Side-chain replacements in a minibinder against an actinomycete ABM domain

A phenylalanine was the only aromatic residue at the target site, lying in a helix beside alanines, glutamates and a proline, with a loop and a strand close by. The target was an ABM domain-containing protein from Actinomycetes, and the binder was an 84-residue minibinder. All structures were computed, and every effect on binding was a prediction drawn from them, not a measurement.

Target sequence: MSVIELTTFTVKPEKTAALLAARPGMLRAFREDRRGFLDACLVRVADDTWLDFVEWTDDAAWDESKAKAANRPEIAEFFAAIDELVSVRRGVRYDDAADGARVVRTISPGPEPSQAG

Starting binder sequence: NELPAALPANPSDAEIREAIRQYRIARRRYEELMRQGGGPWDPEGFPKVNKYIREYLEALRRVRAARRATGNPALLAEIERALQ

Backbone model:
Amino acid sequence: MSVIELTTFTVKPEKTAALLAARPGMLRAFREDRRGFLDACLVRVADDTWLDFVEWTDDAAWDESKAKAANRPEIAEFFAAIDELVSVRRGVRYDDAADGARVVRTISPGPEPSQAG
Amino acid sequence: NELPAALPANPSDAEIREAIRQYRIARRRYEELMRQGGGPWDPEGFPKVNKYIREYLEALRRVRAARRATGNPALLAEIERALQ
């Protein structure tokens, strides 16, 4: 089963746009540079409070990532938007959807007309 | 209160050498802090780590602007080595 790095942090209002703008680059850098990185989900739970769920194949992958820290500028830009790191917790994912594949998120702002087959 | 100073649009060679020097210092200090276990996800340690991250990013931004601005091949080569 995979390991979840669950981080709670705050972001000052003037840094929210910077946080969100930096996220795609941070994720690309993780995919390229972090062995064992599986997925991540960023969640806003209050005006200034966010949760980041980052999934790793195992504890060793997470430890390697921690040792690399913000070694890429794109990762550093994401971290720099954070005001206060509230907590970091370790979890184990029990609802593993590996056999159902990691769902490719297809998000449309509205329904597209579909042709009738 | 004041915006941080940015590298001028047409920086002198001296200003570029200073940007390179500051980048090497900021990067080394950040890397050393991480090597000594100052992990960014410790709530007590995060403010210090984040300060080093922000200094590193600012120094990096200045060196990248210097790379775009310089016509001096020796400085360009030095910048590329520093960014390795």

In the starting model, the binder's first helix set Tyr30 and Met34 against the target loop at Ala70 and Ala69. Binder Trp41, in a loop, reached target Phe79 and nearby strand residues. The binder's second helix ran from target Val86 to target Pro73, presenting Pro43, Phe46, Asn50, Ile53, Arg54, Tyr56, Leu57 and Leu60. Each design was made from the current lead, initially this sequence, and compared with it. All replacements were in the binder.

When Asp42→Leu and Leu57→Gln were introduced, predicted binding declined. Loop residue Asp42 had only grazed target Leu85, whereas Leu57, in the second helix, had rested on target Ala76 and Glu77. The variant could not be placed reliably. A polar amide may have suited the alanine surface poorly, but the replacements were not separated.

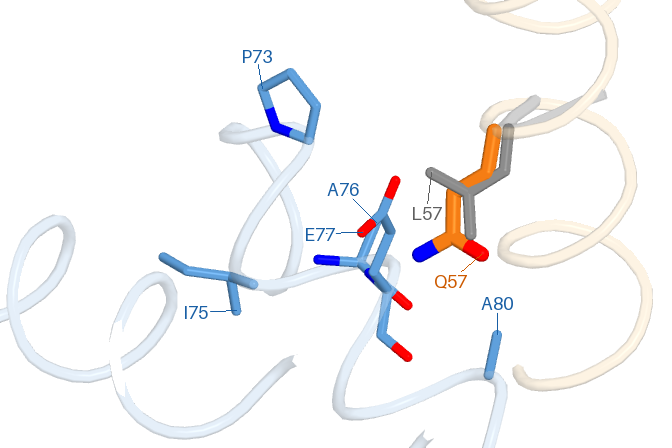
Leu57→Gln, laid onto the earlier pose near target Ala76, Glu77 and Ala80, with the old side chain gray, the new one orange and target residues blue. Only one of the repeated predictions is pictured each time, with dashes for its possible hydrogen bonds; the discussion ignores those that don't recur across predictions.

The design containing Leu57→Val and Leu60→Phe was predicted to bind more tightly and became the current lead. Val57 kept target Ala76 and Glu77 and added Ala80, while Phe60 extended its position's contact from target Pro73 to Glu77. Binder Tyr56 also settled against Pro73, and binder Arg64 formed a salt bridge with Glu77. A compact side chain beside a broad ring plausibly fitted this helix better, though neither could be credited alone.

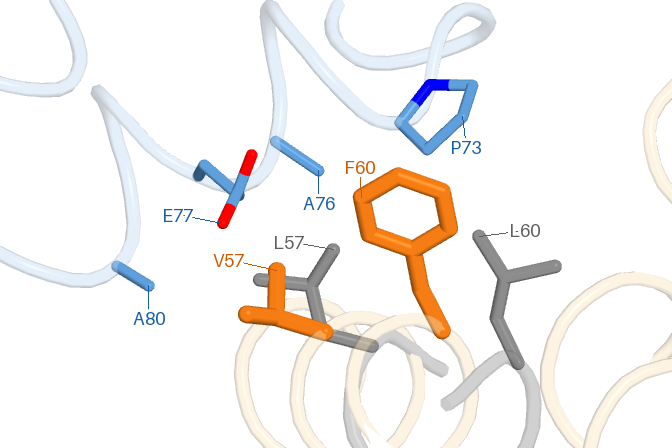
Leu57→Val and Leu60→Phe with target Pro73, Ala76, Glu77 and Ala80.

Phe46→Leu was evaluated next, and this binder was expected to bind more weakly than the current lead. Phe46, early in the second helix, had covered target Ile82, Glu84 and Leu85. Leucine no longer reached Ile82, and binder Pro43 lost target Leu85. New contacts elsewhere, including a hydrogen bond from binder Tyr56 to the target Ala70 backbone, did not compensate, suggesting that this patch needed the ring's breadth.

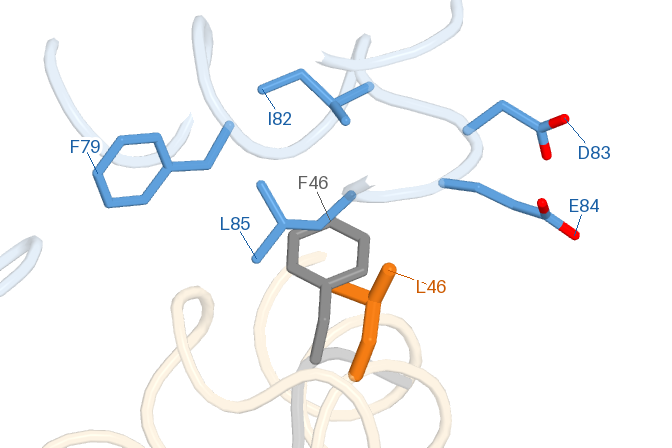
Phe46→Leu with target Ile82, Glu84 and Leu85.

Owing to Pro40→Ala, the modeled complex strengthened greatly, and this design became the current lead. Neither residue at this loop position touched the target consistently. Binder Tyr56 gained a hydrogen bond to the target Ala70 backbone, but that bond had also appeared in the weaker Leu46 design, so the contacts did not explain the gain. Removing proline's backbone constraint may have let the loop settle more favorably.

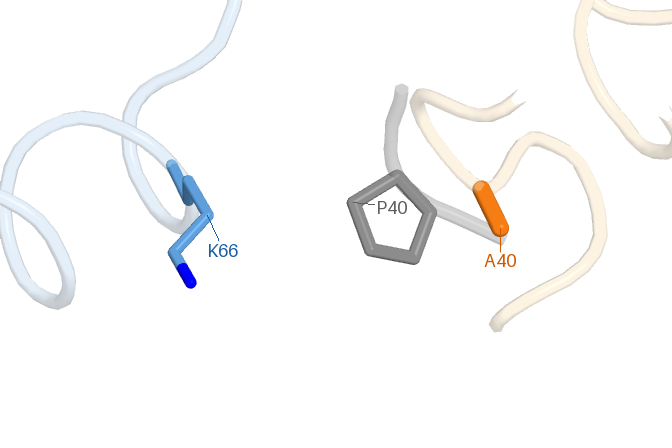
Pro40→Ala with target Lys66.

The combination of Tyr23→Trp, Phe46→Ala and Phe60→Glu sharply reduced predicted affinity, leaving no dependable binding mode. Tyr23, in the first helix, had only brushed target Pro73, but both phenylalanines had been packing residues. Alanine probably left target Ile82 and Leu85 uncovered, and glutamate would have brought negative charge toward target Glu77.

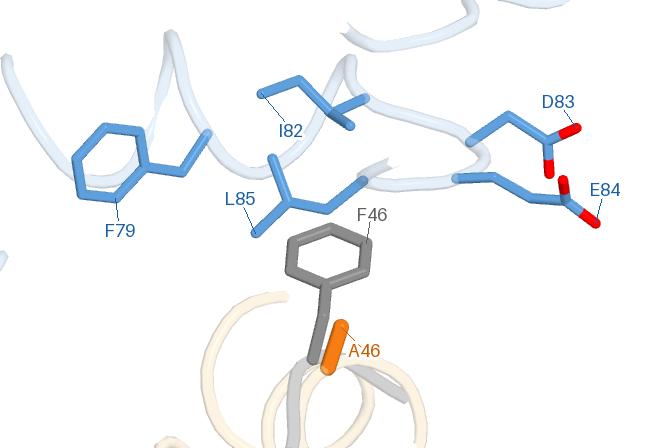
Phe46→Ala, laid onto the earlier pose, with target Ile82, Glu84 and Leu85.

When Ser12→Thr and Ile53→Ser were introduced, computed binding fell. Loop position 12 had no lasting target contact with either residue. Ile53, in the second helix, had lain against target Ala76, Phe79 and Ala80, of which serine retained only Ala76. Binder Pro43 also lost target Val86, and binder Tyr56 lost its bond to target Ala70. A small polar group on this nonpolar patch was the likelier cause.

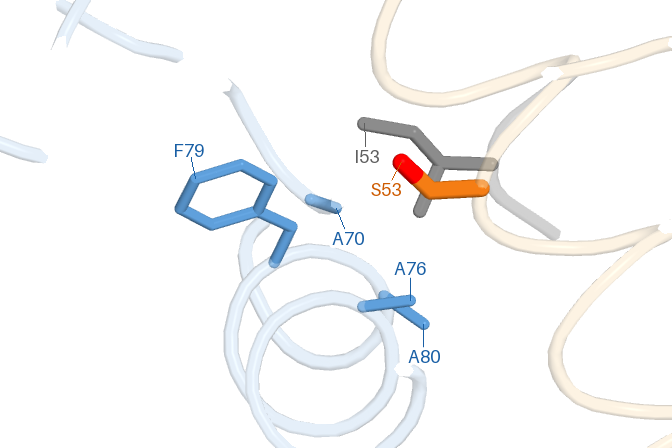
Ile53→Ser with target Ala70, Ala76, Phe79 and Ala80.

The design containing Pro43→Gly and Asn50→Pro was predicted to bind far more loosely, and its position on the target was uncertain. Pro43 had lain on target Leu85 and Val86, while Asn50 had lightly touched the target around Ile82. Glycine offers no side chain for packing, and proline within a helix removes a backbone hydrogen bond, so either could have unsettled the binder's second helix.

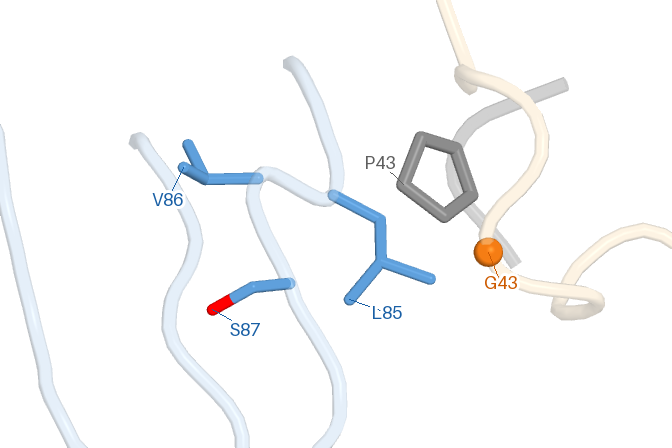
Pro43→Gly with target Leu85, Val86 and Ser87.

Trp41→Tyr was evaluated alone, giving a binder expected to bind more weakly than the current lead. The tryptophan had covered target Phe79, Ile82 and Leu85. Tyrosine kept Phe79 but otherwise met target Lys66 and Ala69, and binder Phe46 lost target Glu84. In this background, the smaller ring seemed to surrender more useful hydrophobic contact than it gained.

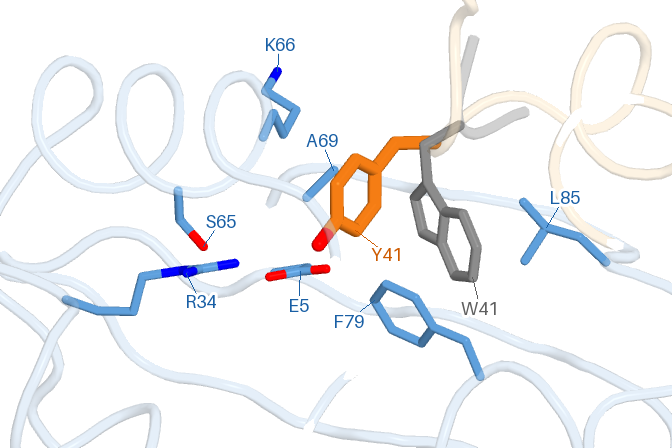
Trp41→Tyr with target Lys66, Ala69, Phe79 and Leu85.

With Met34→Val, Phe46→Val and Phe60→Asp, the modeled complex weakened severely and had no well-defined arrangement. Met34 had rested on target Ala69, Phe46 on target Ile82 to Leu85, and Phe60 on target Pro73 and Glu77. All were shortened, and an acid was again placed near Glu77. Lost packing and repulsion were both plausible, but could not be told apart.

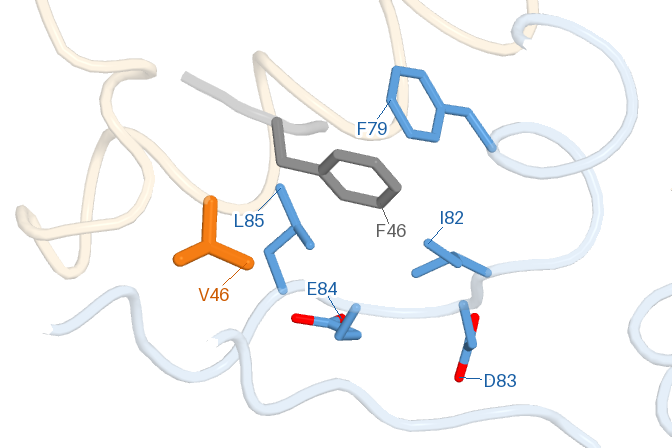
Phe46→Val with target Ile82, Glu84 and Leu85.

The first-helix replacements Tyr23→Ile, Arg27→Lys and Met34→Leu lowered predicted affinity. Ile23 lost the faint contact with target Pro73. Arg27 had hydrogen-bonded to the target Asn71 backbone, which Lys27 only grazed, while Leu34 preserved the packing on target Ala69. Binder Ile53 gained contact with target Ala70, but binder Tyr56 lost its bond there. Poorer hydrogen bonding to this target loop may have accounted for the decline.

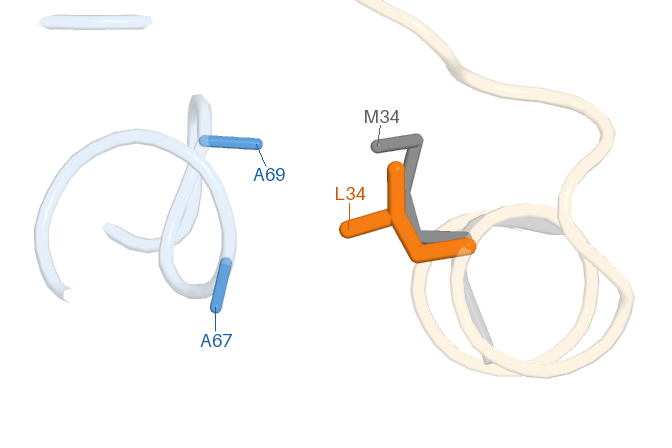
Met34→Leu with target Ala67 and Ala69.

When Tyr23→Phe, Arg27→Trp and Arg64→Tyr were introduced, predicted binding declined steeply, and no trustworthy placement emerged. Tyr23 had contributed little near target Pro73, but Arg27 had bonded to the target Asn71 backbone, and Arg64, in the second helix, had paired with target Glu77. Aromatic rings lack arginine's charge and flexible reach, so both polar interactions were probably compromised.

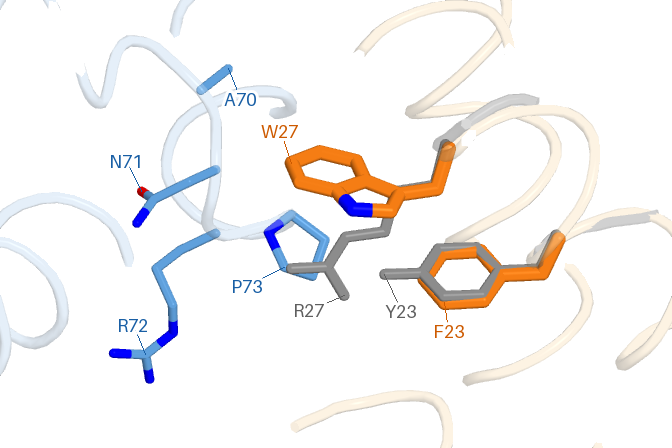
Arg27→Trp and Tyr23→Phe, laid onto the earlier pose, with target Ala70, Asn71, Arg72 and Pro73.

The design containing Arg27→Lys, Trp41→Tyr and Gly45→Leu was predicted to bind more tightly and became the current lead. Lys27 here retained the bond to the target Asn71 backbone. Tyr41 lay on target Lys66 and Phe79, giving up Ile82 and Leu85, and binder Asn50 gained a hydrogen bond to the Ile82 backbone. Position 45 made no persistent target contact before or after, although leucine favors helices more than glycine does and may have steadied the second helix. Tyr41 alone had been unfavorable, so its accompanying replacements evidently mattered, but their shares were unresolved.

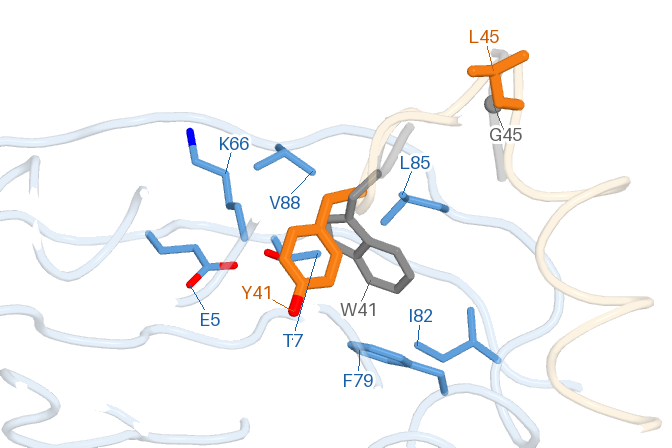
Trp41→Tyr and Gly45→Leu with target Lys66, Phe79, Ile82 and Leu85.

Arg61→Glu was evaluated, and this binder was expected to bind much more weakly than the current lead. Arg61, in the second helix, had formed a salt bridge with target Glu77, and the replacement put a like charge close to that carboxylate. As the only change, it gave direct support to the inference that this part of the target favored positive charge.

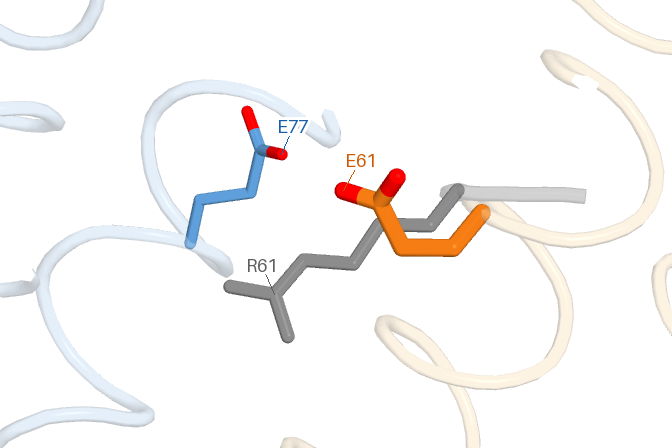
Arg61→Glu with target Glu77.

Owing to Pro43→Leu and Tyr56→Ile together, the modeled complex weakened greatly. Leu43 kept target Leu85 and Val86 and added Ser87. Tyr56 had bonded to the backbone of target Ala70 and Asn71 while packing against Ala70, Pro73 and Ala76, and isoleucine sustained none of this. Binder Ala40 and Ile53 picked up contacts, but binder Arg54 came near the like-charged target Lys15. Loss of the tyrosine's ring and hydroxyl was the likelier explanation.

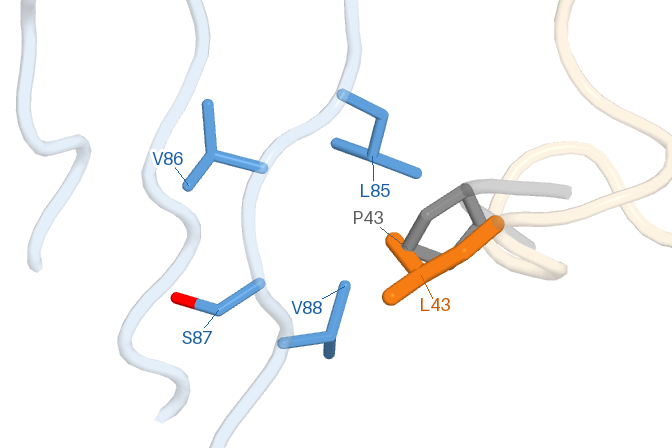
Pro43→Leu with target Leu85, Val86, Ser87 and Val88.

The Phe46→Tyr replacement reduced predicted affinity. Tyrosine kept target Ile82 and Leu85 and formed a hydrogen bond to the target Phe79 backbone, but lost Glu84, while binder Tyr56 lost its bond to target Asn71. The new bond apparently did not repay the cost of accommodating a hydroxyl. Together with the leucine result, this pointed to a preference for a large, wholly nonpolar ring.

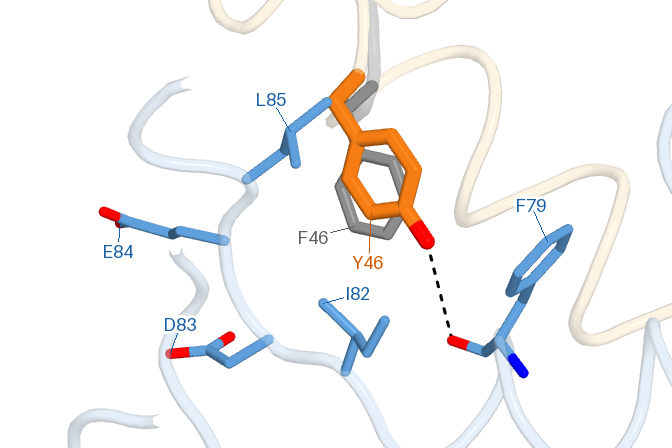
Phe46→Tyr with target Phe79, Ile82, Glu84 and Leu85.

When Ala26→Leu, Arg64→Glu and Ala69→Arg were introduced, computed binding dropped sharply, and the binder could not be positioned with confidence. Binder Ala26 and Ala69, in the first and second helices, had made no regular target contact. Arg64 had paired with target Glu77, making its charge reversal the most likely cause, by analogy with position 61.

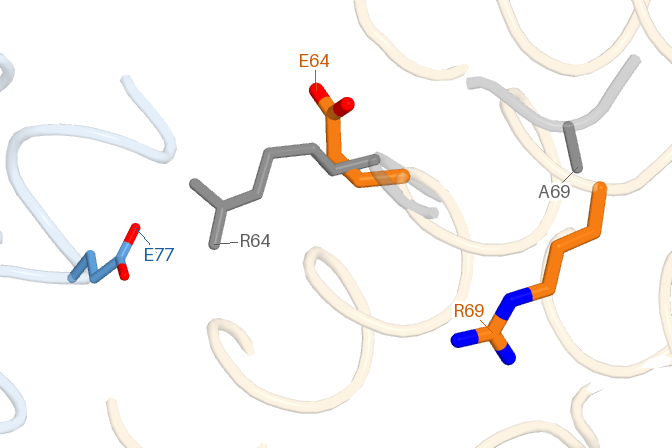
Binder Arg64→Glu and Ala69→Arg with target Glu77.

The design containing only Ala26→Leu was predicted to bind about as tightly as the current lead, which was retained. Neither side chain engaged the target steadily. This tolerance suggested that the preceding loss arose from the replacements at binder positions 64 and 69.

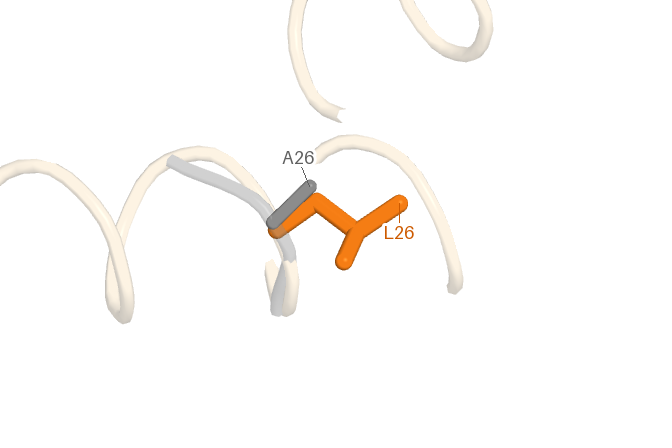
Ala26→Leu, with no target residue near enough to be drawn.

Asn50→Asp, Tyr56→Leu and Phe60→Trp were evaluated together, giving a binder expected to bind far more weakly, with no reliable orientation. Asn50 had bonded to the target Ile82 backbone, and aspartate lacks its amide donor. Leucine could not reproduce the bonds from Tyr56 to target Ala70 and Asn71, and tryptophan may have been too bulky where Phe60 had met target Pro73 and Glu77. Any of these could have contributed.

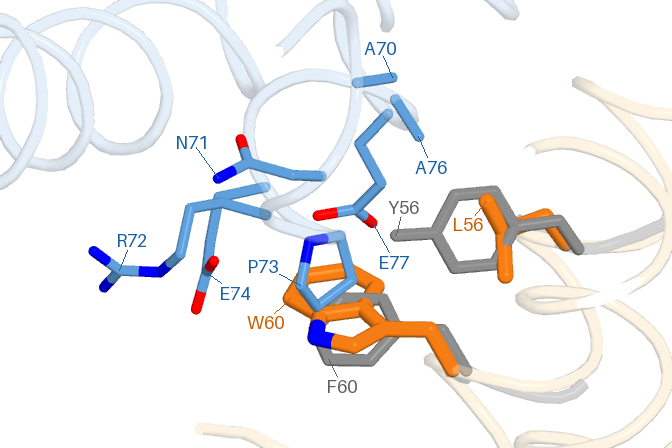
Tyr56→Leu and Phe60→Trp, laid onto the earlier pose, with target Ala70, Asn71, Pro73, Ala76 and Glu77.

The best design overall carried Arg27→Lys, Pro40→Ala, Trp41→Tyr, Gly45→Leu, Leu57→Val and Leu60→Phe. It was predicted to bind far better than the starting binder, with a confidently modeled interface.

Final binder sequence: NELPAALPANPSDAEIREAIRQYRIAKRRYEELMRQGGGAYDPELFPKVNKYIREYVEAFRRVRAARRATGNPALLAEIERALQ

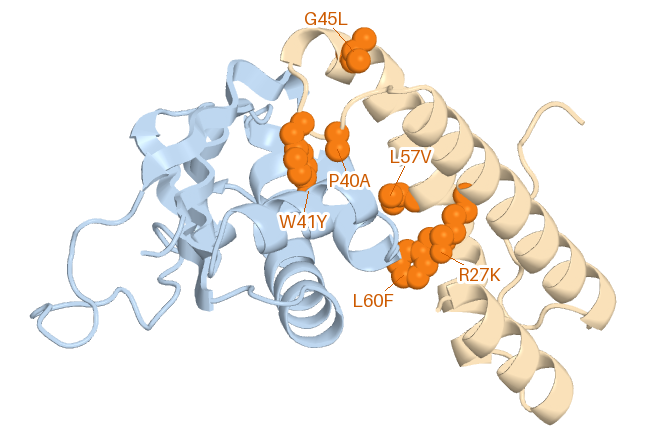
The final complex, with the target pale blue, the binder pale orange and side chains differing from the start as orange spheres.

The predictions favored a nonpolar face along the binder's second helix: Pro43 on target Leu85 and Val86, phenylalanine at 46 across target Ile82, Glu84 and Leu85, and Ile53, Val57 and Phe60 along the target helix from Pro73 to Ala80. Target Glu77 called for positive charge, supplied by binder Arg61 and Arg64. Hydrogen bonds to the target backbone flanked this face, from binder Lys27, Tyr30 and Tyr56 at Ala70 and Asn71, and from binder Asn50 and Arg54 at Ala80 and Ile82. An aromatic residue at binder position 41 covered target Phe79, with tyrosine favored only in combination, and alanine was preferred to proline at 40 despite making no steady contact. The clearest things to avoid were an acid facing target Glu77 and a smaller or hydroxylated side chain at binder position 46. Combined replacements also argued, less directly, against serine at 53, aliphatic residues at 56 and proline within the second helix.